How can an antibody grip a surface where oily methionines and aromatic rings lie among lysines and arginines? Nonpolar groups gain from being covered, while charged ones need water or a partner. The site posing this problem belongs to a putative zinc ribbon domain-containing protein from Archaea. All structures and binding effects here are computed, and none has been tested by experiment.

Target: MNEIKKCESCGMPMMKQSDFGGAREDNRYCAHCTYENGNLKPRHEVREGMIAYFIKMKKLERKAAEEFVDRHMARMPAWQD

Starting antibody Fv: VH: QVQLVQSGAEVKKPGSSVKVSCKASGGSISDFIVSWVRQAPGQGLEWMGWIYRKSRLINYAQKFQGRVIITADESSNTAYMELNSLKSEDTAVYYCAKTNPFSFGNIDSDDEGAFDIWGQGTMVTVSS VL: DIVLTQTPLSLPVSLGDQASISCRSSQSEDEEYMFPFAHWYLQKPGQSPKLLIYKDSNRYSGVPDRFSGSGSGTDFTLKISRVEAEDLGVYFCSQRSVNPTTTFGAGTKLELK

This is the structural model for those sequences.
Amino acid sequence: MNEIKKCESCGMPMMKQSDFGGAREDNRYCAHCTYENGNLKPRHEVREGMIAYFIKMKKLERKAAEEFVDRHMARMPAWQD
Amino acid sequence: QVQLVQSGAEVKKPGSSVKVSCKASGGSISDFIVSWVRQAPGQGLEWMGWIYRKSRLINYAQKFQGRVIITADESSNTAYMELNSLKSEDTAVYYCAKTNPFSFGNIDSDDEGAFDIWGQGTMVTVSS
Amino acid sequence: DIVLTQTPLSLPVSLGDQASISCRSSQSEDEEYMFPFAHWYLQKPGQSPKLLIYKDSNRYSGVPDRFSGSGSGTDFTLKISRVEAEDLGVYFCSQRSVNPTTTFGAGTKLELK
């Protein structure tokens, strides 16, 4: 049985090949956080995508979504300094 | 439209094992997550674990780690849950249920993370 | 792990009443969950649970529009605008983590006064 891998940019599990950036199972990042070629998007693009998702899916005010996303991303391996 | 049909009720003695089957129709067992959930008489729902056969992924609730074995057989389109070292506290109805794996970026996904199809349940009674 | 606390545990009603059931997740800002959603199920006596609401507020196919769900942060609510006899039973909330694991609330029994 395989080990469940999580996107190092957003923390979401990658459970099928199409979940991985560029559909490559050795990618550290998911398809949502990468361009079609599998390369990680810049931090600001990932941030805006996550904010838009939370606004729509959790019906948050933008400010609340920003605060949550900024705290969450700061904990991710891709975005730690 | 997937359907899940489970094996029949069982009466077991303490210390023995039980293996419950969950046969899928209307879709391949490997294309979705099969989860196992139990319910003791008069009690709530307790998640036990799941298998996603297509990606060879499996996960067990910590409480059942080491006692539960979940498998899936593509040729018979059937998933199984085996619970070992049975105790009277394991007396429960055991359900299998379907959910889909996570789907990123699809805001319109309708049932991501929910158990949308349930088997009818299998009563397992453990008594001395 | 997440603990889901449902309130009330028992909700006596008359037919035609409004009903409201609450589910609170123990997930905090420091938890690793990124997209916490609640799902709601009804279990009628002698039956398997059936999905009602998924991802906080989406009605599953065939579920009447008198059922509605909402979520804010870690607080989730299921509402029934006019209770009918077929709505009686036990309501469970659930949440799926990014690991993935699943937690259920303890259940709320909707019953006649």

Numbering runs sequentially along each chain, and numbered residues without a chain label are the target's. Each mutant is built on, and compared with, the best design so far.

## Mutant 1

Q: What follows from heavy-chain S55N with light-chain F35D+N99G? The serine hydrogen-bonds to Asn2 and Met15, the phenylalanine rests on Phe54, and the asparagine bonds to Lys6.

A: Predicted affinity decreases. The serine's bonds survive, but aspartate leaves Phe54 and glycine only grazes Lys6. Either light-chain loss could be responsible.

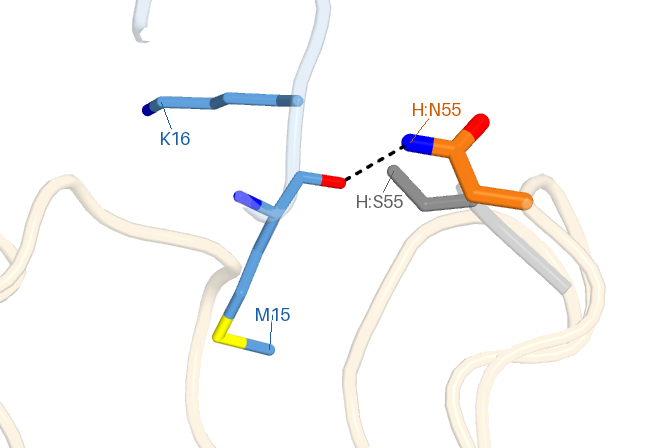
Heavy-chain S55N near Met15 and Lys16, with the old side chain gray, the new one orange and target residues blue. Only one of the repeated predictions is pictured each time, with dashes for its possible hydrogen bonds; the description keeps to bonds found in a majority of the models.

## Mutant 2

Q: How does heavy-chain I107W with light-chain F35M+N99V fare? The isoleucine touches Tyr53, Lys56 and Met57, the phenylalanine Phe54, and the asparagine Lys6.

A: Predicted affinity is essentially unchanged, so the starting design stays. Tryptophan shifts toward His32, and methionine reaches Phe54, Lys58, Leu60 and Phe68, but valine forfeits the Lys6 bond. Gains and losses may cancel.

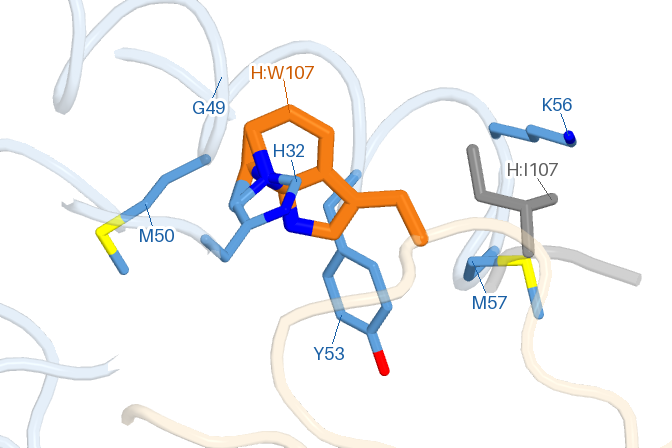
Heavy-chain I107W with His32, Tyr53, Lys56 and Met57.

## Mutant 3

Q: What about heavy-chain S55G+I58F with light-chain V98A? The serine bonds to Asn2 and Met15, the isoleucine contacts Met1, and the valine brushes Pro13.

A: This is expected to hurt. Phenylalanine moves to Asn2 and alanine stays peripheral. Glycine loses the serine's bonds, and heavy-chain Arg56 releases Asn2, suggesting a loosened loop.

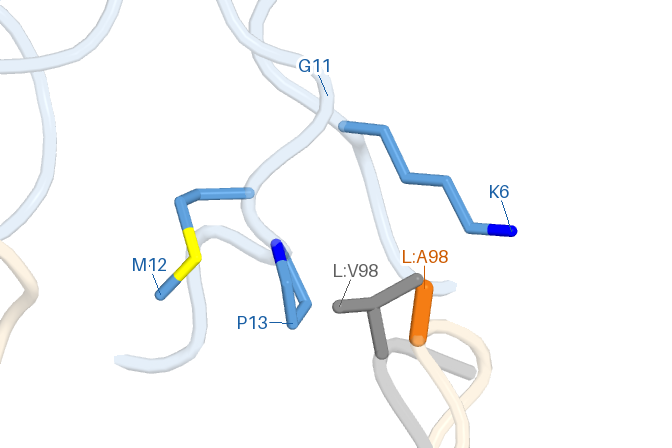
Light-chain V98A near Lys6, Gly11, Met12 and Pro13.

## Mutant 4

Q: What does heavy-chain Y52D with light-chain Y33F+F37D do? The aromatics being replaced touch Met15, Phe68 (faintly) and Met57, respectively.

A: The mutant is predicted to bind much more weakly. Light-chain Phe33 gains nonpolar contacts and light-chain Asp37 pairs with Lys58, but the hydrogen bonds to Asn2 and Met15 vanish. Carboxylates probably substitute poorly for rings beside methionine.

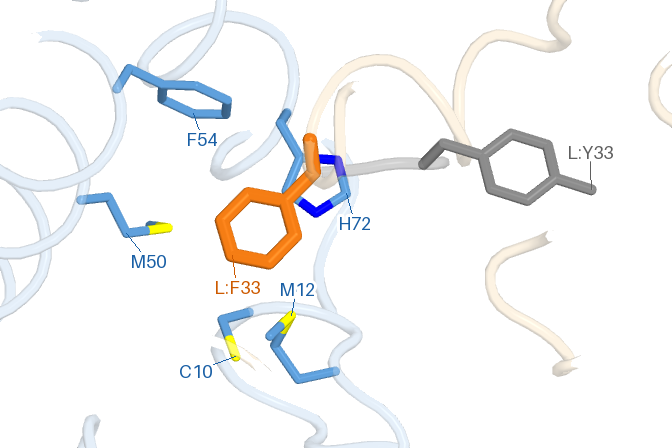
Light-chain Y33F near Met50, Phe54 and His72, with the old binder overlaid on the new pose.

## Mutant 5

Q: Where does heavy-chain I107Q with light-chain M34Y+D56Y lead? The isoleucine meets Tyr53, Lys56 and Met57; the methionine meets Cys10, Met12 and His72; the aspartate pairs with Lys58.

A: The model makes binding less likely. Glutamine hydrogen-bonds to Lys56, but neither tyrosine engages firmly. The lost packing and salt bridge plausibly outweigh that bond.

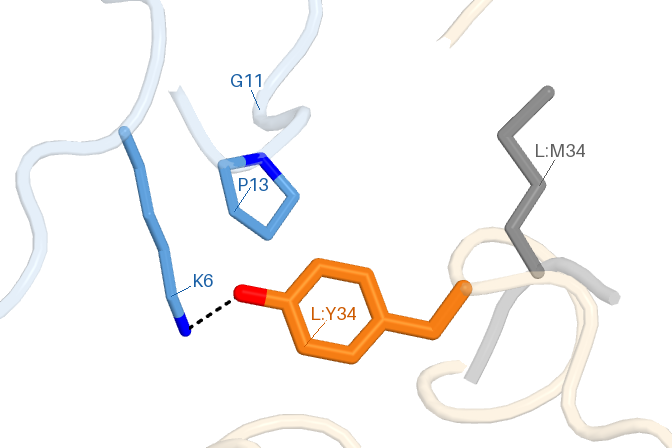
Light-chain M34Y near Lys6, Gly11 and Pro13, with the old binder overlaid on the new pose.

## Mutant 6

Q: What comes of heavy-chain L57F+I58K with light-chain K55F? The leucine spans Asn2, Ile4 and Met15, the isoleucine contacts Met1, and the lysine skims Met57.

A: Predicted affinity decreases sharply. Light-chain Phe55 settles on Met57, but the pose shifts and the Asn2 bonds break. Heavy-chain Phe57 holds only Met15, so its ring may fit poorly.

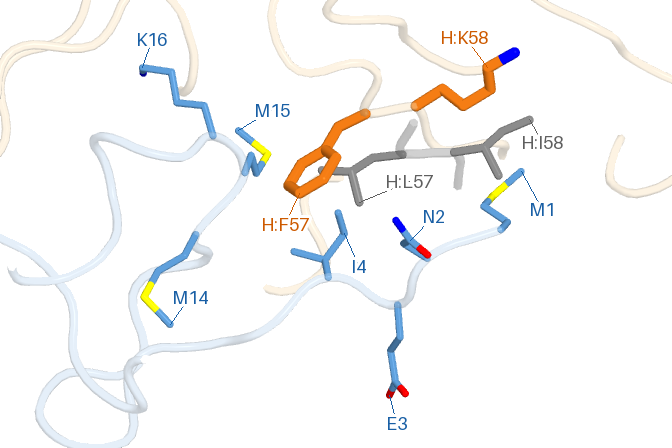
Heavy-chain L57F+I58K beside Met1, Asn2, Ile4 and Met15.

## Mutant 7

Q: How does heavy-chain F102I+G105L with light-chain V98L compare? The phenylalanine covers Met12 and Pro13, the glycine grazes His32, and the valine brushes Pro13.

A: Predicted affinity increases, making this the best design so far. Isoleucine turns to Met15, and the light-chain leucine stays peripheral. Heavy-chain Leu105 reaches Cys10, His32, Met50 and Tyr53. Filling that largely nonpolar space is a plausible cause, though no mutation is tested alone.

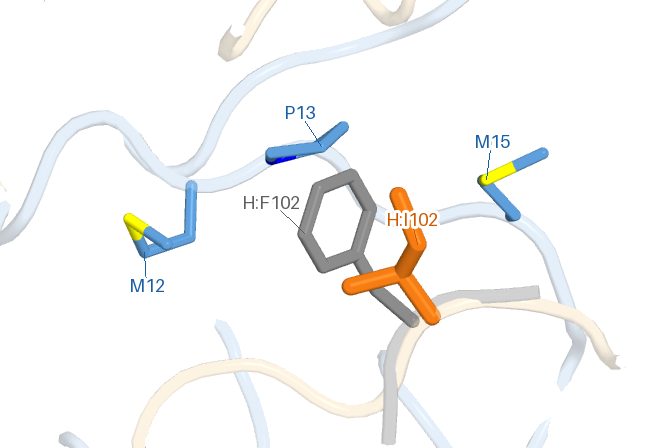
Heavy-chain F102I with Met12, Pro13 and Met15.

## Mutant 8

Q: What happens with heavy-chain Y52V+S55T and light-chain Y33R? The first tyrosine contacts Met15, the serine bonds to Asn2 and Met15, and the second tyrosine lies against Phe68, Arg71, His72 and Arg75.

A: This is predicted to diminish binding greatly. Valine scarcely reaches Met15, and threonine drops the Asn2 bond. The new arginine finds no partner, perhaps repelled by the target's arginines.

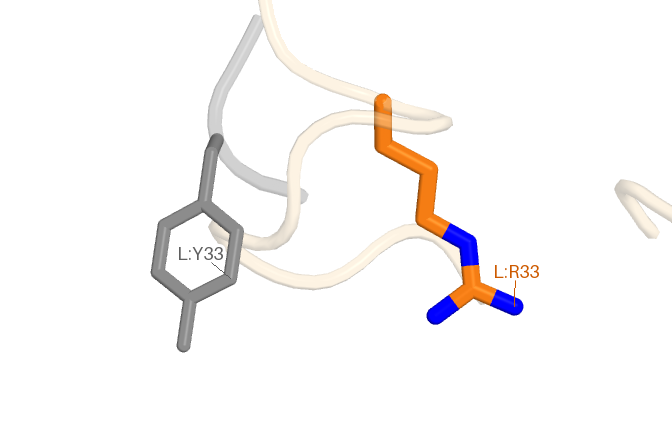
Light-chain Y33R, with the old binder overlaid on the new pose and no target residue near enough to draw.

## Mutant 9

Q: What results from heavy-chain L57T with light-chain F37N+D56I? The leucine spans Asn2, Ile4 and Met15, the phenylalanine covers Met57 and Lys58, and the aspartate pairs with Lys58.

A: Much weaker binding is predicted. Threonine makes only glancing contact, and both light-chain replacements disengage. Polar groups where packing was, and a hydrocarbon where a salt bridge was, probably mismatch the surface.

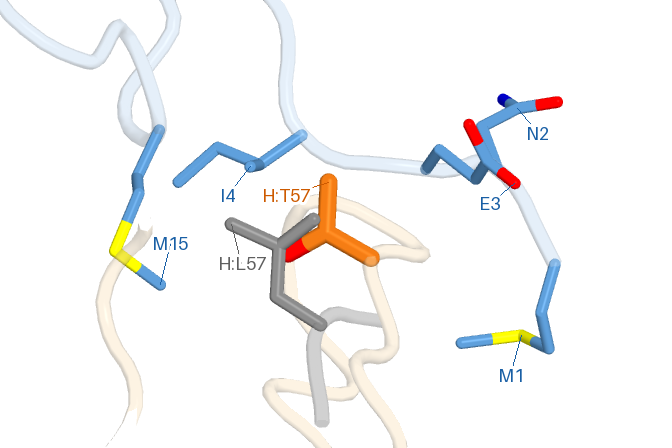
Heavy-chain L57T near Met1, Asn2, Ile4 and Met15.

## Mutant 10

Q: What is the effect of heavy-chain Y52I+N59I+S109V? The tyrosine contacts Met15, the asparagine touches Ile4, and the serine has no lasting partner.

A: It is expected to hurt badly. The isoleucines retain Met15 and Ile4, and valine skims Met57. Neighboring holds on Met1, Asn2 and Met15 slip, but the contacts do not fully explain so large a drop.

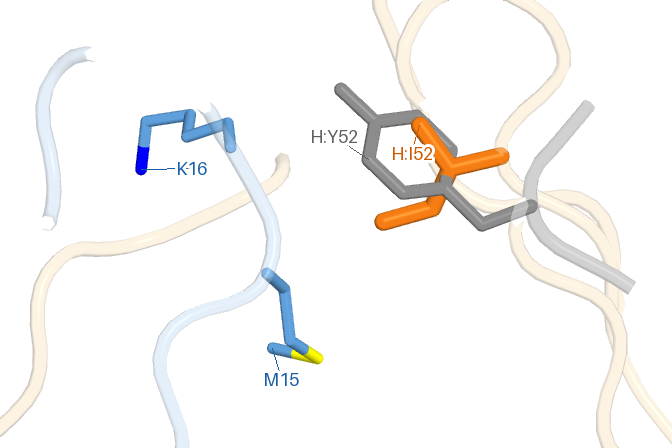
Heavy-chain Y52I beside Met15 and Lys16.

## Mutant 11

Q: How does light-chain D30E+P36I+L98G perform? The aspartate pairs with Arg75, the proline's backbone bonds to Lys58, and the leucine brushes Lys6 and Pro13.

A: By the model, it is less likely to bind. Isoleucine keeps the Lys58 bond and glycine adds one to Lys6. However, glutamate trades the salt bridge for a backbone bond, and light-chain Tyr33 leaves His72 and Arg75, which may account for the decline.

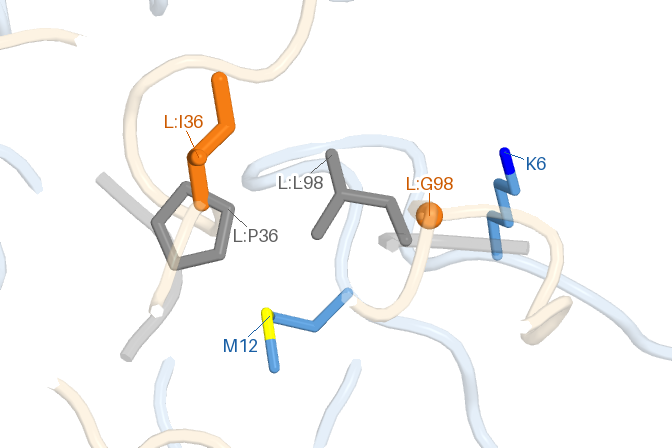
Light-chain P36I+L98G, with Lys6 and Met12 drawn.

## Mutant 12

Q: What does heavy-chain I58T+F104G with light-chain N99D bring? The isoleucine contacts Met1, the phenylalanine rests on Met12, and the asparagine hydrogen-bonds to Lys6.

A: This is predicted to boost binding, and it becomes the best design so far. Threonine keeps Met1, while glycine gives up most contact with Met12. Light-chain Asp99 forms a salt bridge with Lys6, and heavy-chain Asp108 forms another with Lys56. Charge pairing may outweigh the lost packing, though individual contributions remain unresolved.

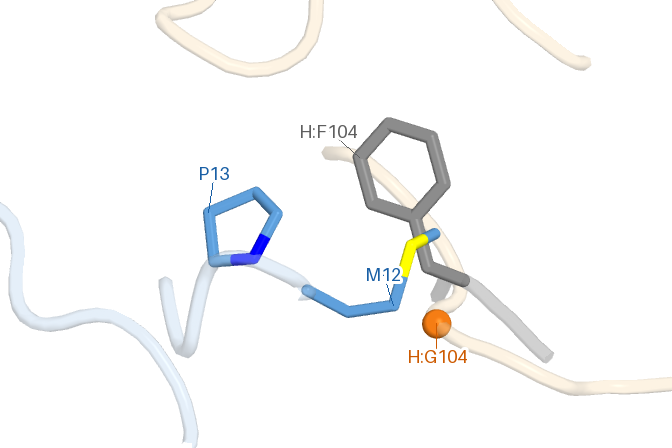
Heavy-chain F104G near Met12 and Pro13.

## Mutant 13

Q: What follows from heavy-chain L105W with light-chain F37L+L98I? The heavy-chain leucine meets Cys10, Met12, His32 and Tyr53; the phenylalanine covers Met57 and Lys58; the light-chain leucine covers Met12 and Pro13.

A: Predicted affinity decreases. Tryptophan extends to Cys33, Gly49 and Met50, but light-chain Leu37 hardly reaches its partners and isoleucine loses Pro13. Bonds to Lys56, Lys58 and Lys59 also break, probably costing more than the extra packing returns.

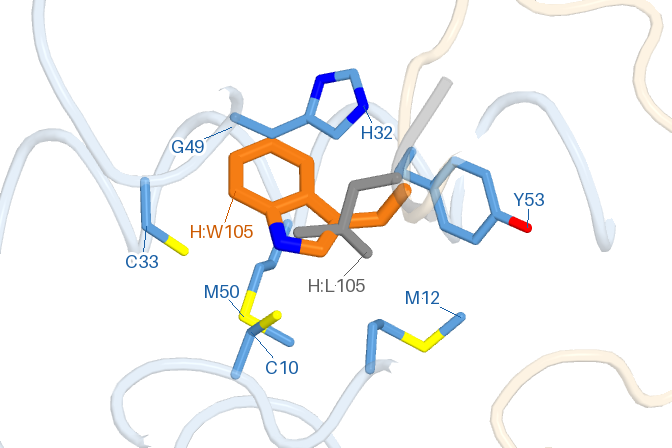
Heavy-chain L105W among Cys10, His32, Cys33, Met50 and Tyr53.

## Mutant 14

Q: How about light-chain M34F+F35Y+P100W? The methionine touches Met12, Phe54, Phe68 and His72; the phenylalanine touches Phe54, Lys58, Leu60 and Phe68; the proline rests on Met15.

A: The model predicts far weaker binding. The new phenylalanine and tryptophan both pack against the target, but tyrosine disengages. Its hydroxyl, or the enlarged neighbor, may be hard to accommodate.

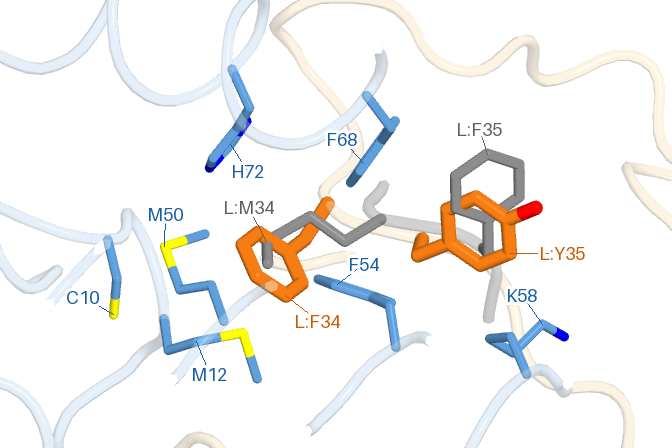
Light-chain M34F+F35Y near Met12, Phe54, Lys58, Phe68 and His72.

## Mutant 15

Q: What comes of heavy-chain R56Q+P101I+I107V? The arginine's backbone bonds to Asn2, the proline contacts Met15 and Lys16, and the isoleucine lies against Tyr53 and Lys56, also bonding to the latter.

A: These mutations are predicted to diminish binding. Most direct contacts persist, but valine loses the backbone bond to Lys56, and heavy-chain Ile102 leaves Pro13 and Met15. Removing proline's rigidity may alter the loop.

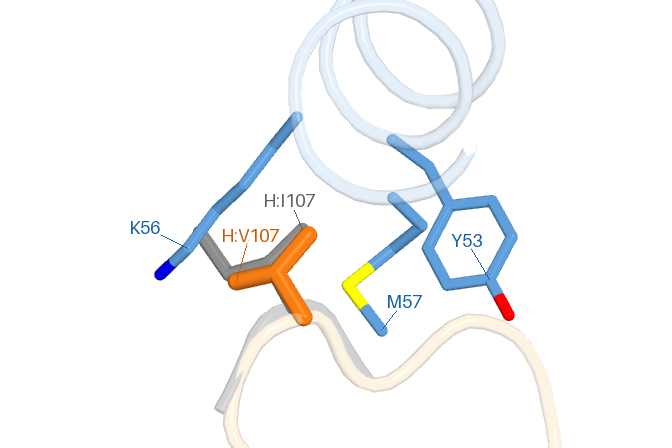
Heavy-chain I107V with Tyr53, Lys56 and Met57.

## Mutant 16

Q: What does light-chain F35L+F37M+P100Y do? The first phenylalanine contacts Phe54, Lys58, Leu60 and Phe68, the second covers Met57 and Lys58, and the proline rests on Met15.

A: Predicted affinity decreases steeply. The replacements keep the same packing partners, although backbone bonds to Lys58 and Asn2 disappear. The contacts explain little of so large a loss.

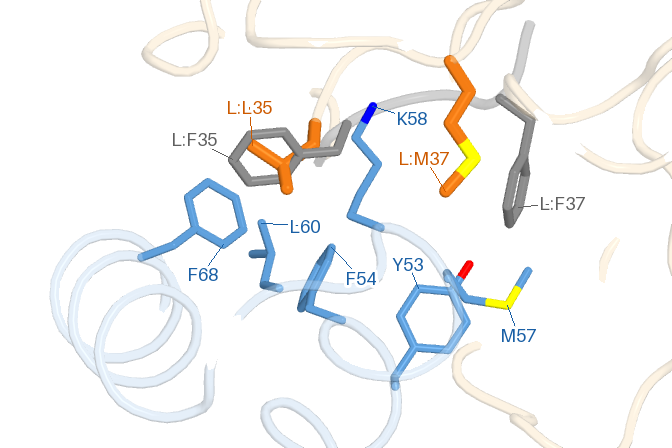
Light-chain F35L+F37M near Phe54, Met57, Lys58, Leu60 and Phe68.

## What the target wants

The best design overall is mutant 12, which carries heavy-chain I58T+F102I+F104G+G105L and light-chain V98L+N99D. It has a confidently modeled interface and is predicted to bind more tightly than the start.

Final design: VH: QVQLVQSGAEVKKPGSSVKVSCKASGGSISDFIVSWVRQAPGQGLEWMGWIYRKSRLTNYAQKFQGRVIITADESSNTAYMELNSLKSEDTAVYYCAKTNPISGLNIDSDDEGAFDIWGQGTMVTVSS VL: DIVLTQTPLSLPVSLGDQASISCRSSQSEDEEYMFPFAHWYLQKPGQSPKLLIYKDSNRYSGVPDRFSGSGSGTDFTLKISRVEAEDLGVYFCSQRSLDPTTTFGAGTKLELK

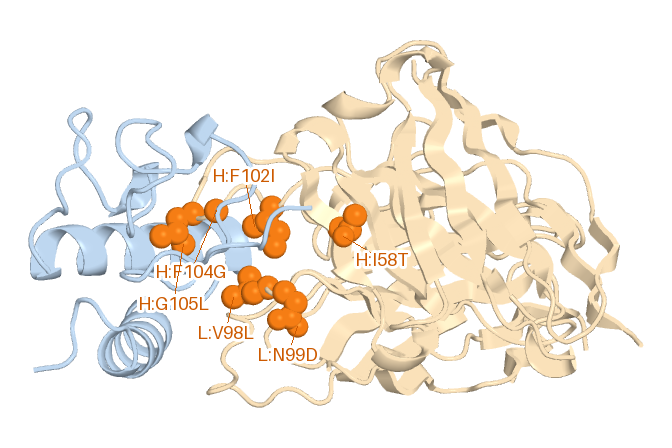
The final complex, with the target pale blue, the binder pale orange and side chains differing from the start as orange spheres.

Because mutations always come in groups, advice on single positions is inference. The predictions favor fitted nonpolar side chains over the methionine-rich surface: heavy-chain Trp50, Leu57 and Ile102 around Met15, heavy-chain Leu105 between Cys10, Met12, His32 and Tyr53, and heavy-chain Ile107 against Tyr53. Light-chain Met34, Phe35 and Phe37 cover the region around Phe54, Met57 and Phe68, with methionine apparently tolerated in place of light-chain Phe35.

They also favor aspartates facing lysines: light-chain Asp99 with Lys6, light-chain Asp56 with Lys58, and heavy-chain Asp108 with Lys56. The backbone bonds from heavy-chain Ser55 and Arg56 to Asn2 look worth preserving, since their loss repeatedly accompanies lower predicted affinity.

The predictions disfavor putting charged or polar groups in place of the nonpolar anchors, or larger rings at light-chain Met34 and Pro100. Every mutant that replaces heavy-chain Tyr52 or Leu57, or light-chain Phe37, also fares worse. Added bulk looks useful where it fills open space and leaves neighboring bonds intact.